# Side-chain replacements in an antibody Fv against a YPEB domain-containing protein

The target was a peptidase propeptide and YPEB domain-containing protein from Alphaproteobacteria, possibly a single domain of it. The modelled site ran mainly across strands and loops, where arginines lay among acidic and hydrophobic residues.

Target sequence: MTKDAPGIERAGPDFSVDAGLLADSFGITQAQVQQEMRAGGITSRCEAGVDEDAGRWRLTFHRGERAVRFIVDDAGQVLTRVSFPIRTA

Starting Fv: VH: QVQLVQSGAEVKKPGSSVKVSCKASGYTFSYHDINWVRQAPGQGLEYLGIIEPFFGSTNYNEKFKGRVTITADKSTSTAYMELSSLRSEDTAVYYCARDNREIDDDGDGIDVWGQGTMVTVSS VL: DVVMTQSPLSLPVTLGQPASISCRSSQSLVDSDGNTYLYWFQQRPGQSPRRLIYQASNRASGVPDRFSGSGSGTDFTLKISRVEAEDVGVYYCMQRDYSPATFGQGTKLEIK

A model of the two together, with the target as the first chain:
């Protein structure tokens, strides 16, 4: 299961995501994450769970041809983390 | 402890549809994706598609051109694969398989397979 | 789709001898995150497949250490250092660096 570690925290109606966590996920430096977030090279989406998943959220980050998806609780505790390609041959 | 149990064998006529179920246990169903893979008699493995049960997001192998539909019912921890407009070439064992795609887990990829469901299409 | 080509397709091996299976992809599997999403599965007669190797070279839990994976880019290899009777079956490589995931055609390992 996911590790119980900080990296995502509730920030009002949204979540604050640590640059280190995204850096690990995309295989780049924290400075690159911050630069690309500002420039729009990394985009994010936050979606609330429904039914059995109420009180949980899906956070999806896209960079180039890869995405990283987190499922978190209301406090931002990471329950799962998945990385997957969005490119096709 | 992680287990995927599939529905029983089916015999179908060409032009009909088949829906195979895959009941998951031993883990939180909505946290892991489910793949569907088939194997024609004496042949290799062929990928059909994947579903993320959390929101039902799917991605299909284009080869099947809208004939395959994958769904999930979170309340019963069950994934489904439906293949329509069946042909004799669709005769195969159909597998569901859990995808553990977490990079940090050191054990990512398809890790648990169902027992398979034989679907025979004959006139 | 990325085409995965295995060789040989049939591999008769004497018990206790090494075996080597090749898998070649039609596209480089080098991902921007530095990982190689290449997997090996074993399917014993009459059984469902089981994962042997993940990310090209990592042995899955419960897999004997006589199995090893190597390679990068487009050329990958599964090796069995000393074949045992229980190793009979079909071996598949699979990539998931590109969508959709695709399998090699399989290599049937037999004891001669």
């Amino acid at each position: 299961m996911t590790k119980d570690a900080p990296g995502i925290e509730r920030a009002g109606p949204d979540f604050s995501v640590d640059a280190g966590l995204l850096a690990d996920s995309f295989g780049i430096t924290q400075a690159q994450v911050q630069q690309e977030m500002r420039a729009g090279g990394i985009t994010s989406r936050c979606e609330a769970g429904v039914d059995e998943d109420a009180g949980r959220w899906r956070l999806t980050f896209h960079r180039g041809e890869r995405a990283v998806r987190f499922i978190v609780d209301d406090a931002g505790q990471v329950l799962t983390r998945v990385s997957f390609p969005i490119r096709t041959a | 402890q992680v287990q995927l149990v599939q529905s029983g064998a089916e015999v179908k006529k060409p032009g009909s549809s088949v829906k195979v179920s895959c009941k998951a246990s031993g883990y939180t169903f909505s946290y892991h994706d489910i793949n569907w893979v088939r194997q024609a008699p004496g042949q290799g493995l062929e990928y059909l598609g994947i579903i993320e049960p959390f929101f039902g997001s799917t991605n299909y192998n284009e080869k099947f051109k809208g004939r395959v539909t994958i769904t999930a019912d979170k309340s019963t921890s069950t994934a489904y694969m439906e293949l329509s407009s069946l042909r004799s070439e669709d005769t195969a064992v159909y597998y569901c398989a859990r995808d553990n795609r977490e990079i940090d887990d050191d054990g990512d990829g398809i890790d648990v397979w169902g027992q398979g469901t034989m679907v025979t299409v004959s006139s | 789709d990325v085409v995965m080509t295995q060789s040989p397709l049939s591999l008769p091996v004497t018990l206790g001898q090494p075996a080597s299976i090749s898998c070649r992809s039609s596209q480089s599997l080098v991902d921007s995150d530095g990982n190689t999403y290449l997997y090996w599965f074993q399917q014993r007669p009459g059984q469902s497949p089981r994962r042997l190797i993940y990310q090209a070279s990592n042995r899955a839990s419960g897999v004997p250490d006589r199995f090893s994976g190597s390679g990068s880019g487009t050329d990958f290899t599964l090796k069995i250092s000393r074949v045992e009777a229980e190793d009979v079956g079909v071996y598949y490589c699979m990539q998931r660096d590109y969508s959709p995931a695709t399998f090699g055609q399989g290599t049937k390992l037999e004891i001669k």

Residues are numbered sequentially along each chain, without an antibody numbering scheme. Nothing here was measured: the structures were predicted, and each effect on binding reflects a computational assessment of the interface.

## Heavy-chain T28F

The CDR-H1 replacement T28F was disfavored by the calculation relative to the starting Fv, which served as the first baseline. Thr28 had no stable contact with the target, and the Phe variant could not be placed reliably, so the contacts did not explain the penalty.

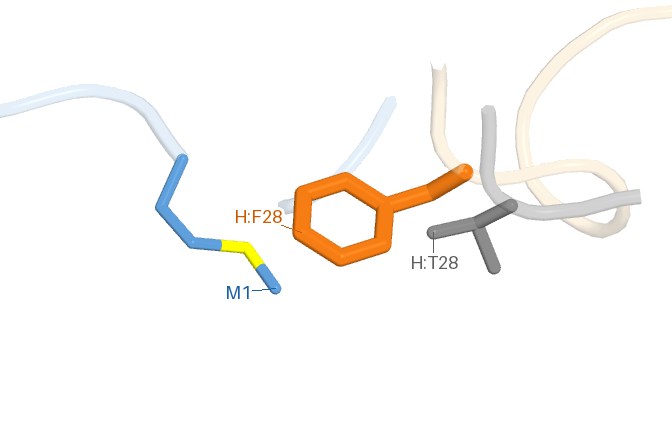
Heavy-chain T28F near target Met1, with the old side chain in gray, the new one in orange and the target residue in blue. The close-ups each come from a single predicted structure, whose polar contacts are dashed; only those that persist from model to model count as bonds in the text.

## Light-chain Y37N

Y37N, in CDR-L1, was predicted to impair binding. Tyr37 had both hydrogen-bonded to target Arg66 and rested against it, while the Asn variant gave no dependable complex. Asn can form hydrogen bonds, but it probably lacked the reach and flat surface that tyrosine offers an arginine.

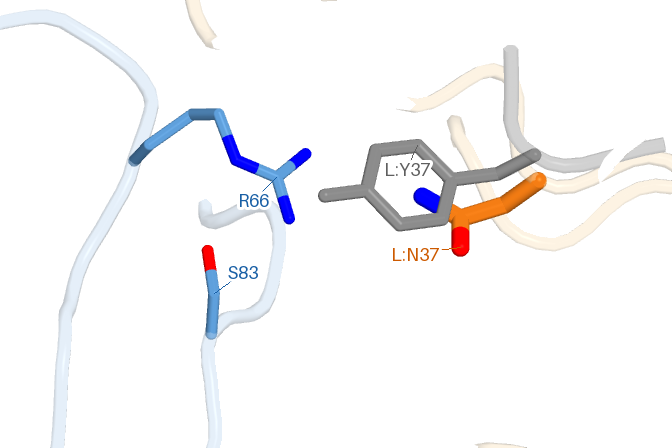
Light-chain Y37N with target Arg66 and Ser83.

## Light-chain S28D

Predicted binding was essentially unchanged by S28D in CDR-L1, and the baseline stood. Ser and Asp each only grazed target Arg87, so the new charge gained no salt bridge. Elsewhere, a hydrogen bond from the heavy-chain Ser75 backbone to target Glu52 disappeared without evident cost.

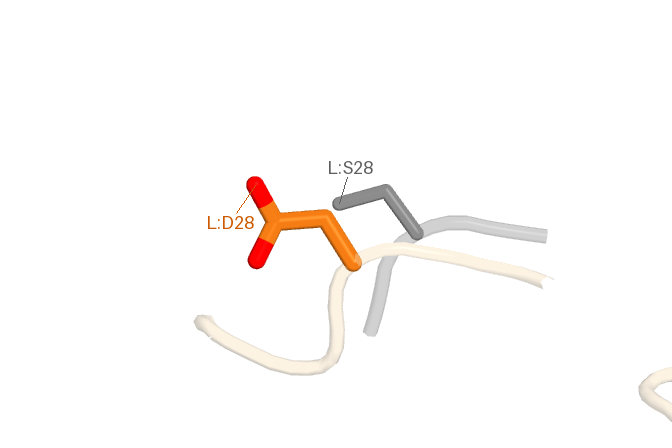
Light-chain S28D, with no target residue close enough to draw.

## Light-chain D33T

The calculation was indifferent to D33T in CDR-L1, which was not kept. Asp33 had lain against target Phe26 and Arg66, forming a salt bridge with the latter. Thr gave up Arg66 and touched target Phe26 and Gly27, suggesting that this salt bridge was dispensable when a compact, polar side chain took its place.

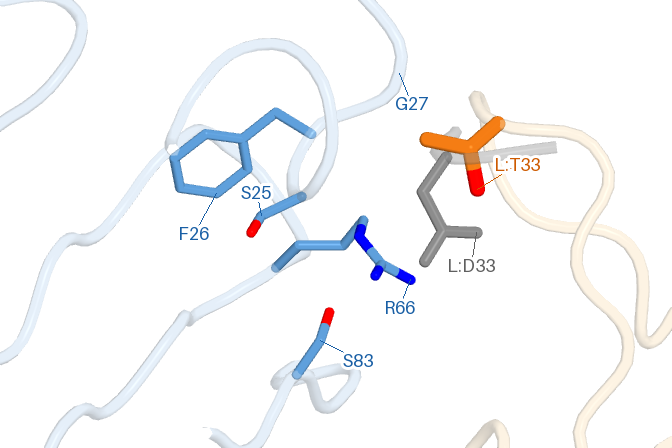
Light-chain D33T with target Phe26, Gly27 and Arg66.

## Light-chain Y37A

Y37A in CDR-L1 was strongly disfavored by the calculation. Ala removed both the ring and the hydroxyl that had met target Arg66, and the binding geometry became uncertain. Since Asn also fell short, the position seemed to need a large side chain able to lie alongside the arginine.

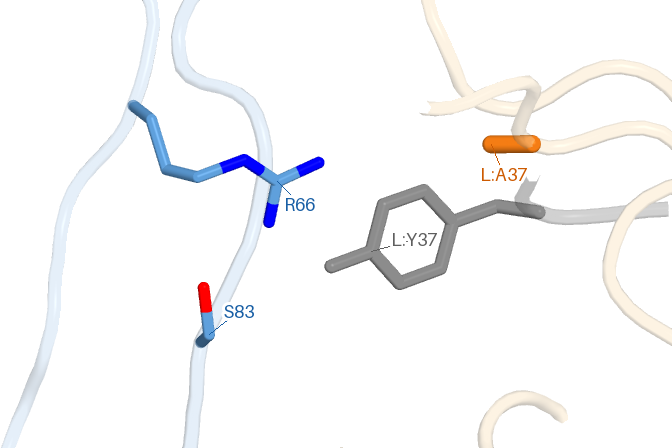
Light-chain Y37A with target Arg66 and Ser83.

## Light-chain V30D

V30D, also in CDR-L1, was predicted to improve binding and entered the baseline. Like Val, Asp made only glancing contact with target Arg87. Elsewhere, the light-chain Asp97 backbone gained a hydrogen bond to that arginine, and heavy-chain Arg101 met target Thr80. Longer-range charge attraction or a small loop adjustment may have helped, but the direct contacts did not account for the gain.

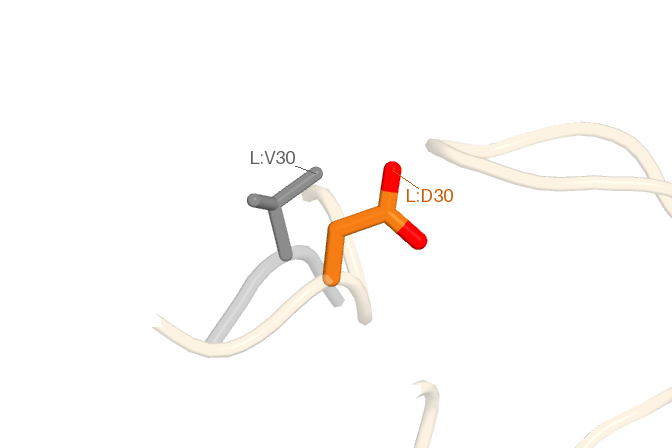
Light-chain V30D, with no target residue near enough to show.

## Heavy-chain S57D

The calculation favored S57D in CDR-H2, and it was carried forward. The hydrogen bond from Ser57 to target Arg58 became a salt bridge. Adding a complementary charge where a short side chain already reached the arginine plausibly explained the gain, even though heavy-chain Asp33 lost its salt bridge to target Arg69 and heavy-chain Glu52 lost its packing there.

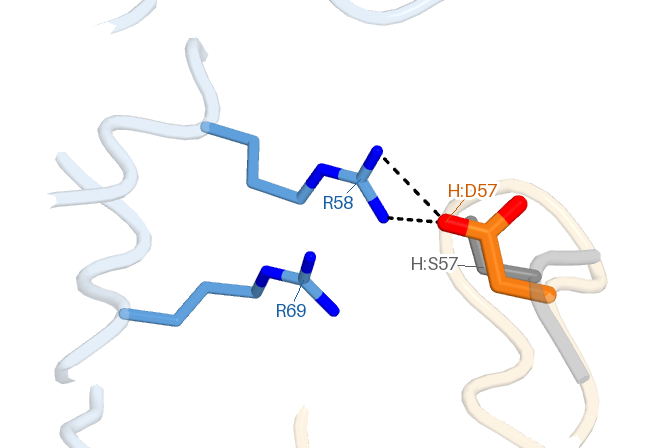
Heavy-chain S57D with target Arg58 and Arg69.

## Light-chain D97N

D97N in CDR-L3 left predicted binding about level and was not adopted. Salt bridges to target Arg66 and Arg87 became hydrogen bonds, and the backbone hydrogen bond to Arg87 persisted. The similarly shaped amide apparently served as well as the charged group.

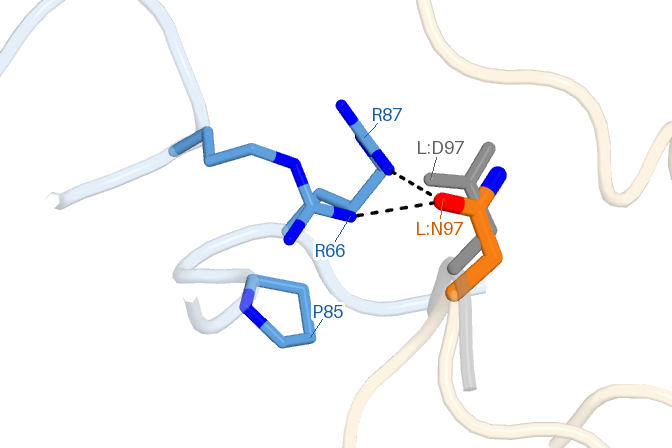
Light-chain D97N with target Arg66, Pro85 and Arg87.

## Heavy-chain F54V

F54V in CDR-H2 was predicted to impair binding severely. Phe54 had nestled against target Gly49, Asp53, Arg56, Trp57, Arg58 and Ile71, whereas the Val variant had no trustworthy placement. Val is hydrophobic too, but was probably too short to cover the surface spanned by the ring.

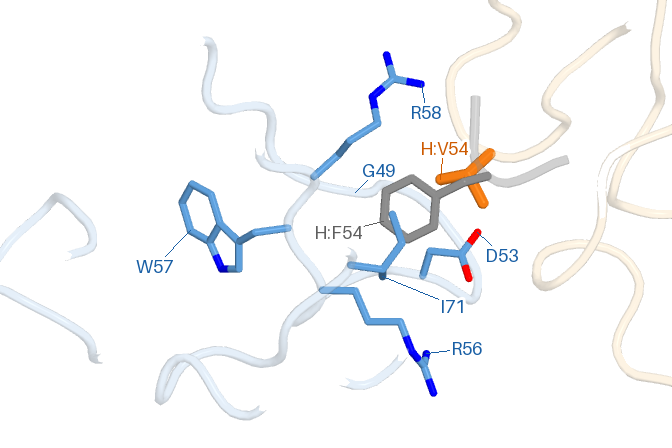
Heavy-chain F54V among target Gly49, Asp53, Arg56, Trp57, Arg58 and Ile71.

## Light-chain D33L

The calculation heavily disfavored D33L in CDR-L1. Leu lay against target Asp24 and Gly27 instead of Phe26 and Arg66. Light-chain Asp31 also lost a salt bridge to target Arg87, light-chain Asp97 lost its backbone bond to the same residue, and light-chain Tyr98 left target Thr88. Because Thr had been tolerated without the charge, the likelier cause was a bulkier, nonpolar side chain shifting the light-chain loops.

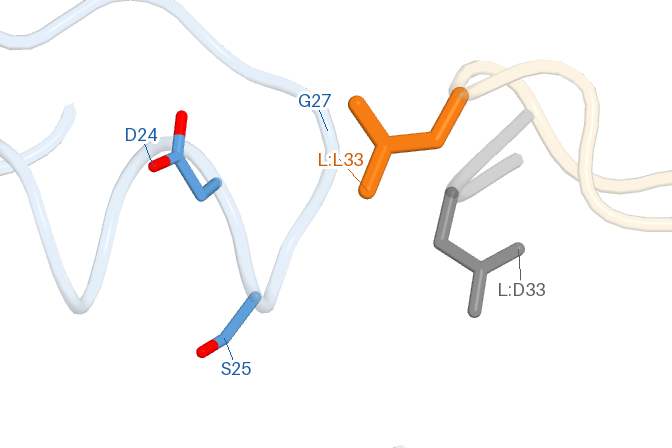
Light-chain D33L with target Asp24, Ser25 and Gly27, the previous binder superimposed on the new pose.

## Heavy-chain Y31R

Y31R in CDR-H1 was predicted to impair binding greatly. Tyr31 had hydrogen-bonded to target Arg56 and packed against it, along with Ile71, Leu79 and Thr80. No reliable complex emerged with Arg, which presumably suited the hydrophobic patch poorly and brought a like charge close to target Arg56.

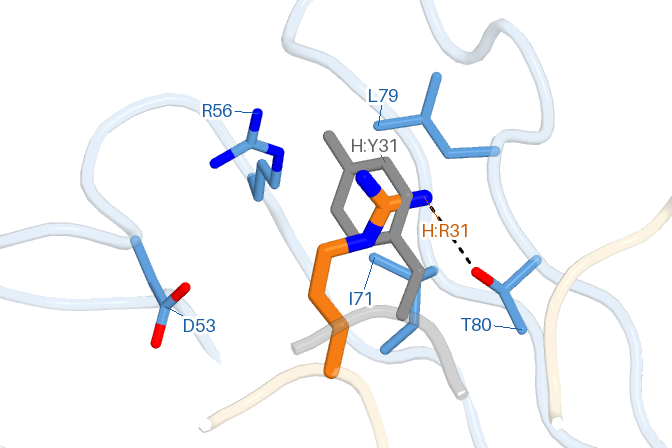
Heavy-chain Y31R with target Arg56, Ile71, Leu79 and Thr80.

## Heavy-chain R101N

R101N in CDR-H3 was favored by the calculation and joined the baseline. By this stage Arg101 had no consistent target contact. Asn sat against target Thr80, and its backbone hydrogen-bonded to that of target Arg81. Heavy-chain Asp33 and Glu52 recovered their lost contacts with target Arg69, although light-chain Asp31 lost its salt bridge to target Arg87. A shorter, neutral residue may have let the loop approach this arginine-bearing strand.

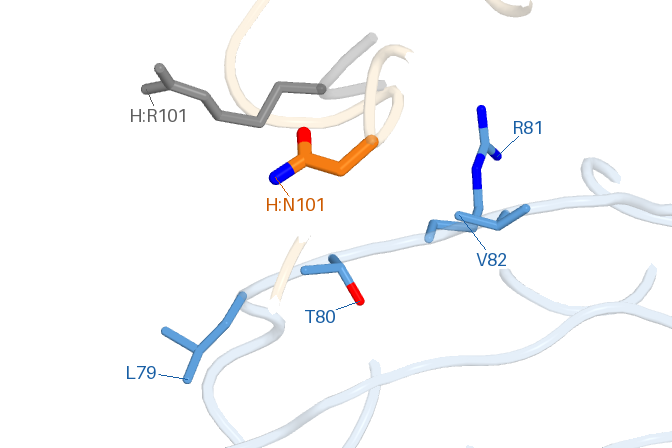
Heavy-chain R101N beside target Leu79, Thr80, Arg81 and Val82.

## Heavy-chain E52Y

The CDR-H2 replacement E52Y was sharply disfavored by the calculation. Glu52 had packed against target Arg58 and Arg69 and formed salt bridges with both, while Tyr kept only the packing on Arg69. A neutral ring apparently could not stand in for a carboxylate between these positive charges.

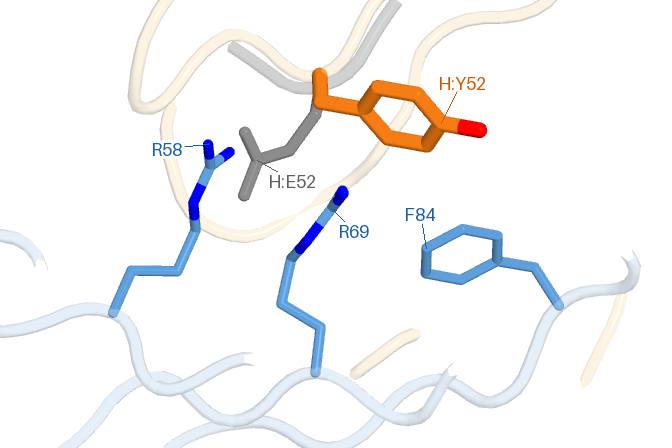
Heavy-chain E52Y with target Arg58, Arg69 and Phe84.

## Heavy-chain F55Y

F55Y in CDR-H2 made little predicted difference, so Phe stayed. Phe55 had covered target Glu47, Ala48, Gly49 and Arg58. Tyr still packed against Glu47 and Arg58 and hydrogen-bonded to the Ala48 backbone, while light-chain Asp33 lost its packing on target Arg66. The new bond may simply have offset the lost packing.

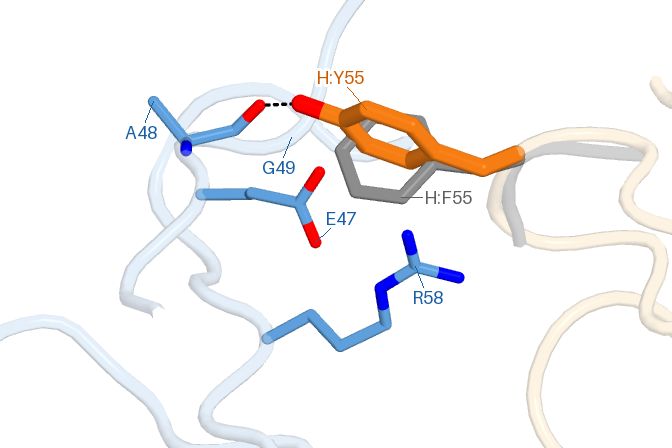
Heavy-chain F55Y with target Glu47, Ala48, Gly49 and Arg58.

## Heavy-chain S30N

S30N in CDR-H1 was roughly neutral in the calculation and was left out. Either side chain hydrogen-bonded to target Asp53. Heavy-chain Tyr31 traded packing on target Thr80 for a backbone hydrogen bond. In the heavy-chain framework, Lys74 and Ser75 lost hydrogen bonds to target Val50 and Glu52, respectively, while Lys74 gained packing on that glutamate. These shifts seemed to cancel.

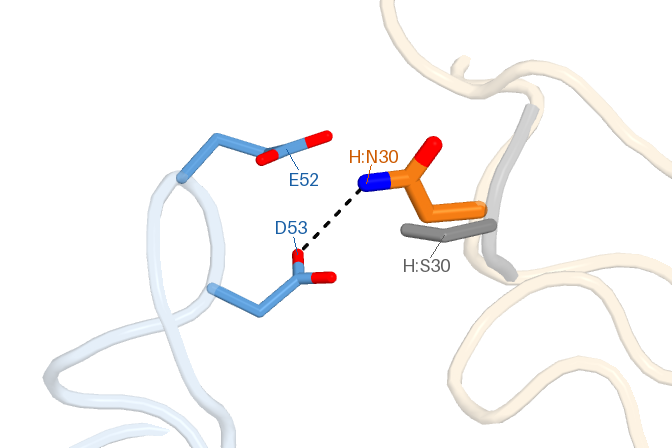
Heavy-chain S30N with target Glu52 and Asp53.

## Light-chain D33G

D33G in CDR-L1 was predicted to impair binding. Gly lost the salt bridge to target Arg66 and scarcely reached target Phe26 and Gly27. Alongside Thr and Leu, this suggested a need for a modest side chain that could still rest on Phe26, though added loop flexibility may also have mattered.

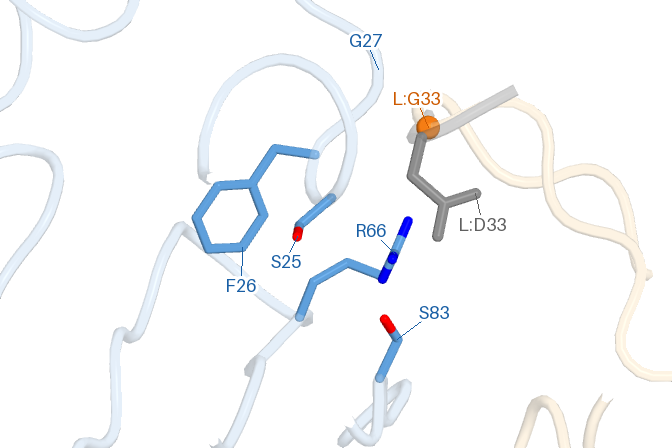
Light-chain D33G with target Phe26, Gly27 and Arg66.

## The resulting Fv and what the target wants

The best variant combined light-chain V30D with heavy-chain S57D and R101N. The calculation favored it over the starting Fv by a wide margin, and its interface was predicted with confidence.

Final Fv: VH: QVQLVQSGAEVKKPGSSVKVSCKASGYTFSYHDINWVRQAPGQGLEYLGIIEPFFGDTNYNEKFKGRVTITADKSTSTAYMELSSLRSEDTAVYYCARDNNEIDDDGDGIDVWGQGTMVTVSS VL: DVVMTQSPLSLPVTLGQPASISCRSSQSLDDSDGNTYLYWFQQRPGQSPRRLIYQASNRASGVPDRFSGSGSGTDFTLKISRVEAEDVGVYYCMQRDYSPATFGQGTKLEIK

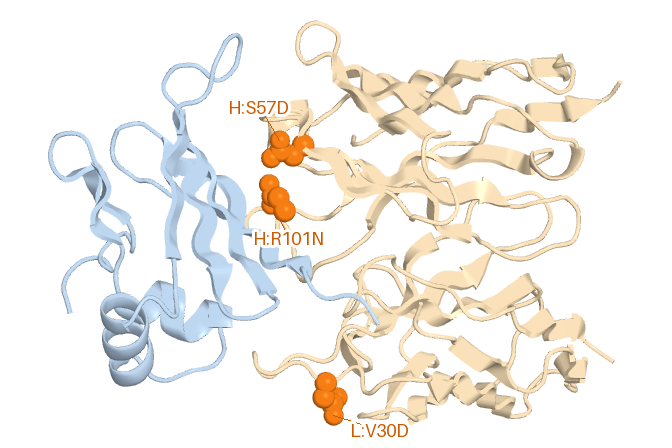
The whole final complex, with the target in pale blue, the binder in pale orange and the replaced side chains as orange spheres.

On the heavy-chain side, the predictions favored aromatic rings at Tyr31 and Phe54 over the surface around target Arg56 and Ile71, and acids at positions 52 and 57 facing target Arg58, with Glu52 also reaching target Arg69. They preferred neutral Asn to Arg at heavy-chain position 101, beside target Thr80 and Arg81. On the light-chain side, they favored Tyr37 against target Arg66, Asp over Val at position 30, and compact Asp or Thr at position 33.

Conservative replacements were tolerated at heavy-chain positions 30 and 55 and light-chain position 97, as was Asp at light-chain position 28. The predictions argued against shrinking heavy-chain Phe54 or light-chain Tyr37, placing Leu or Gly at light-chain position 33, and introducing heavy-chain Phe28, Arg31 or Tyr52.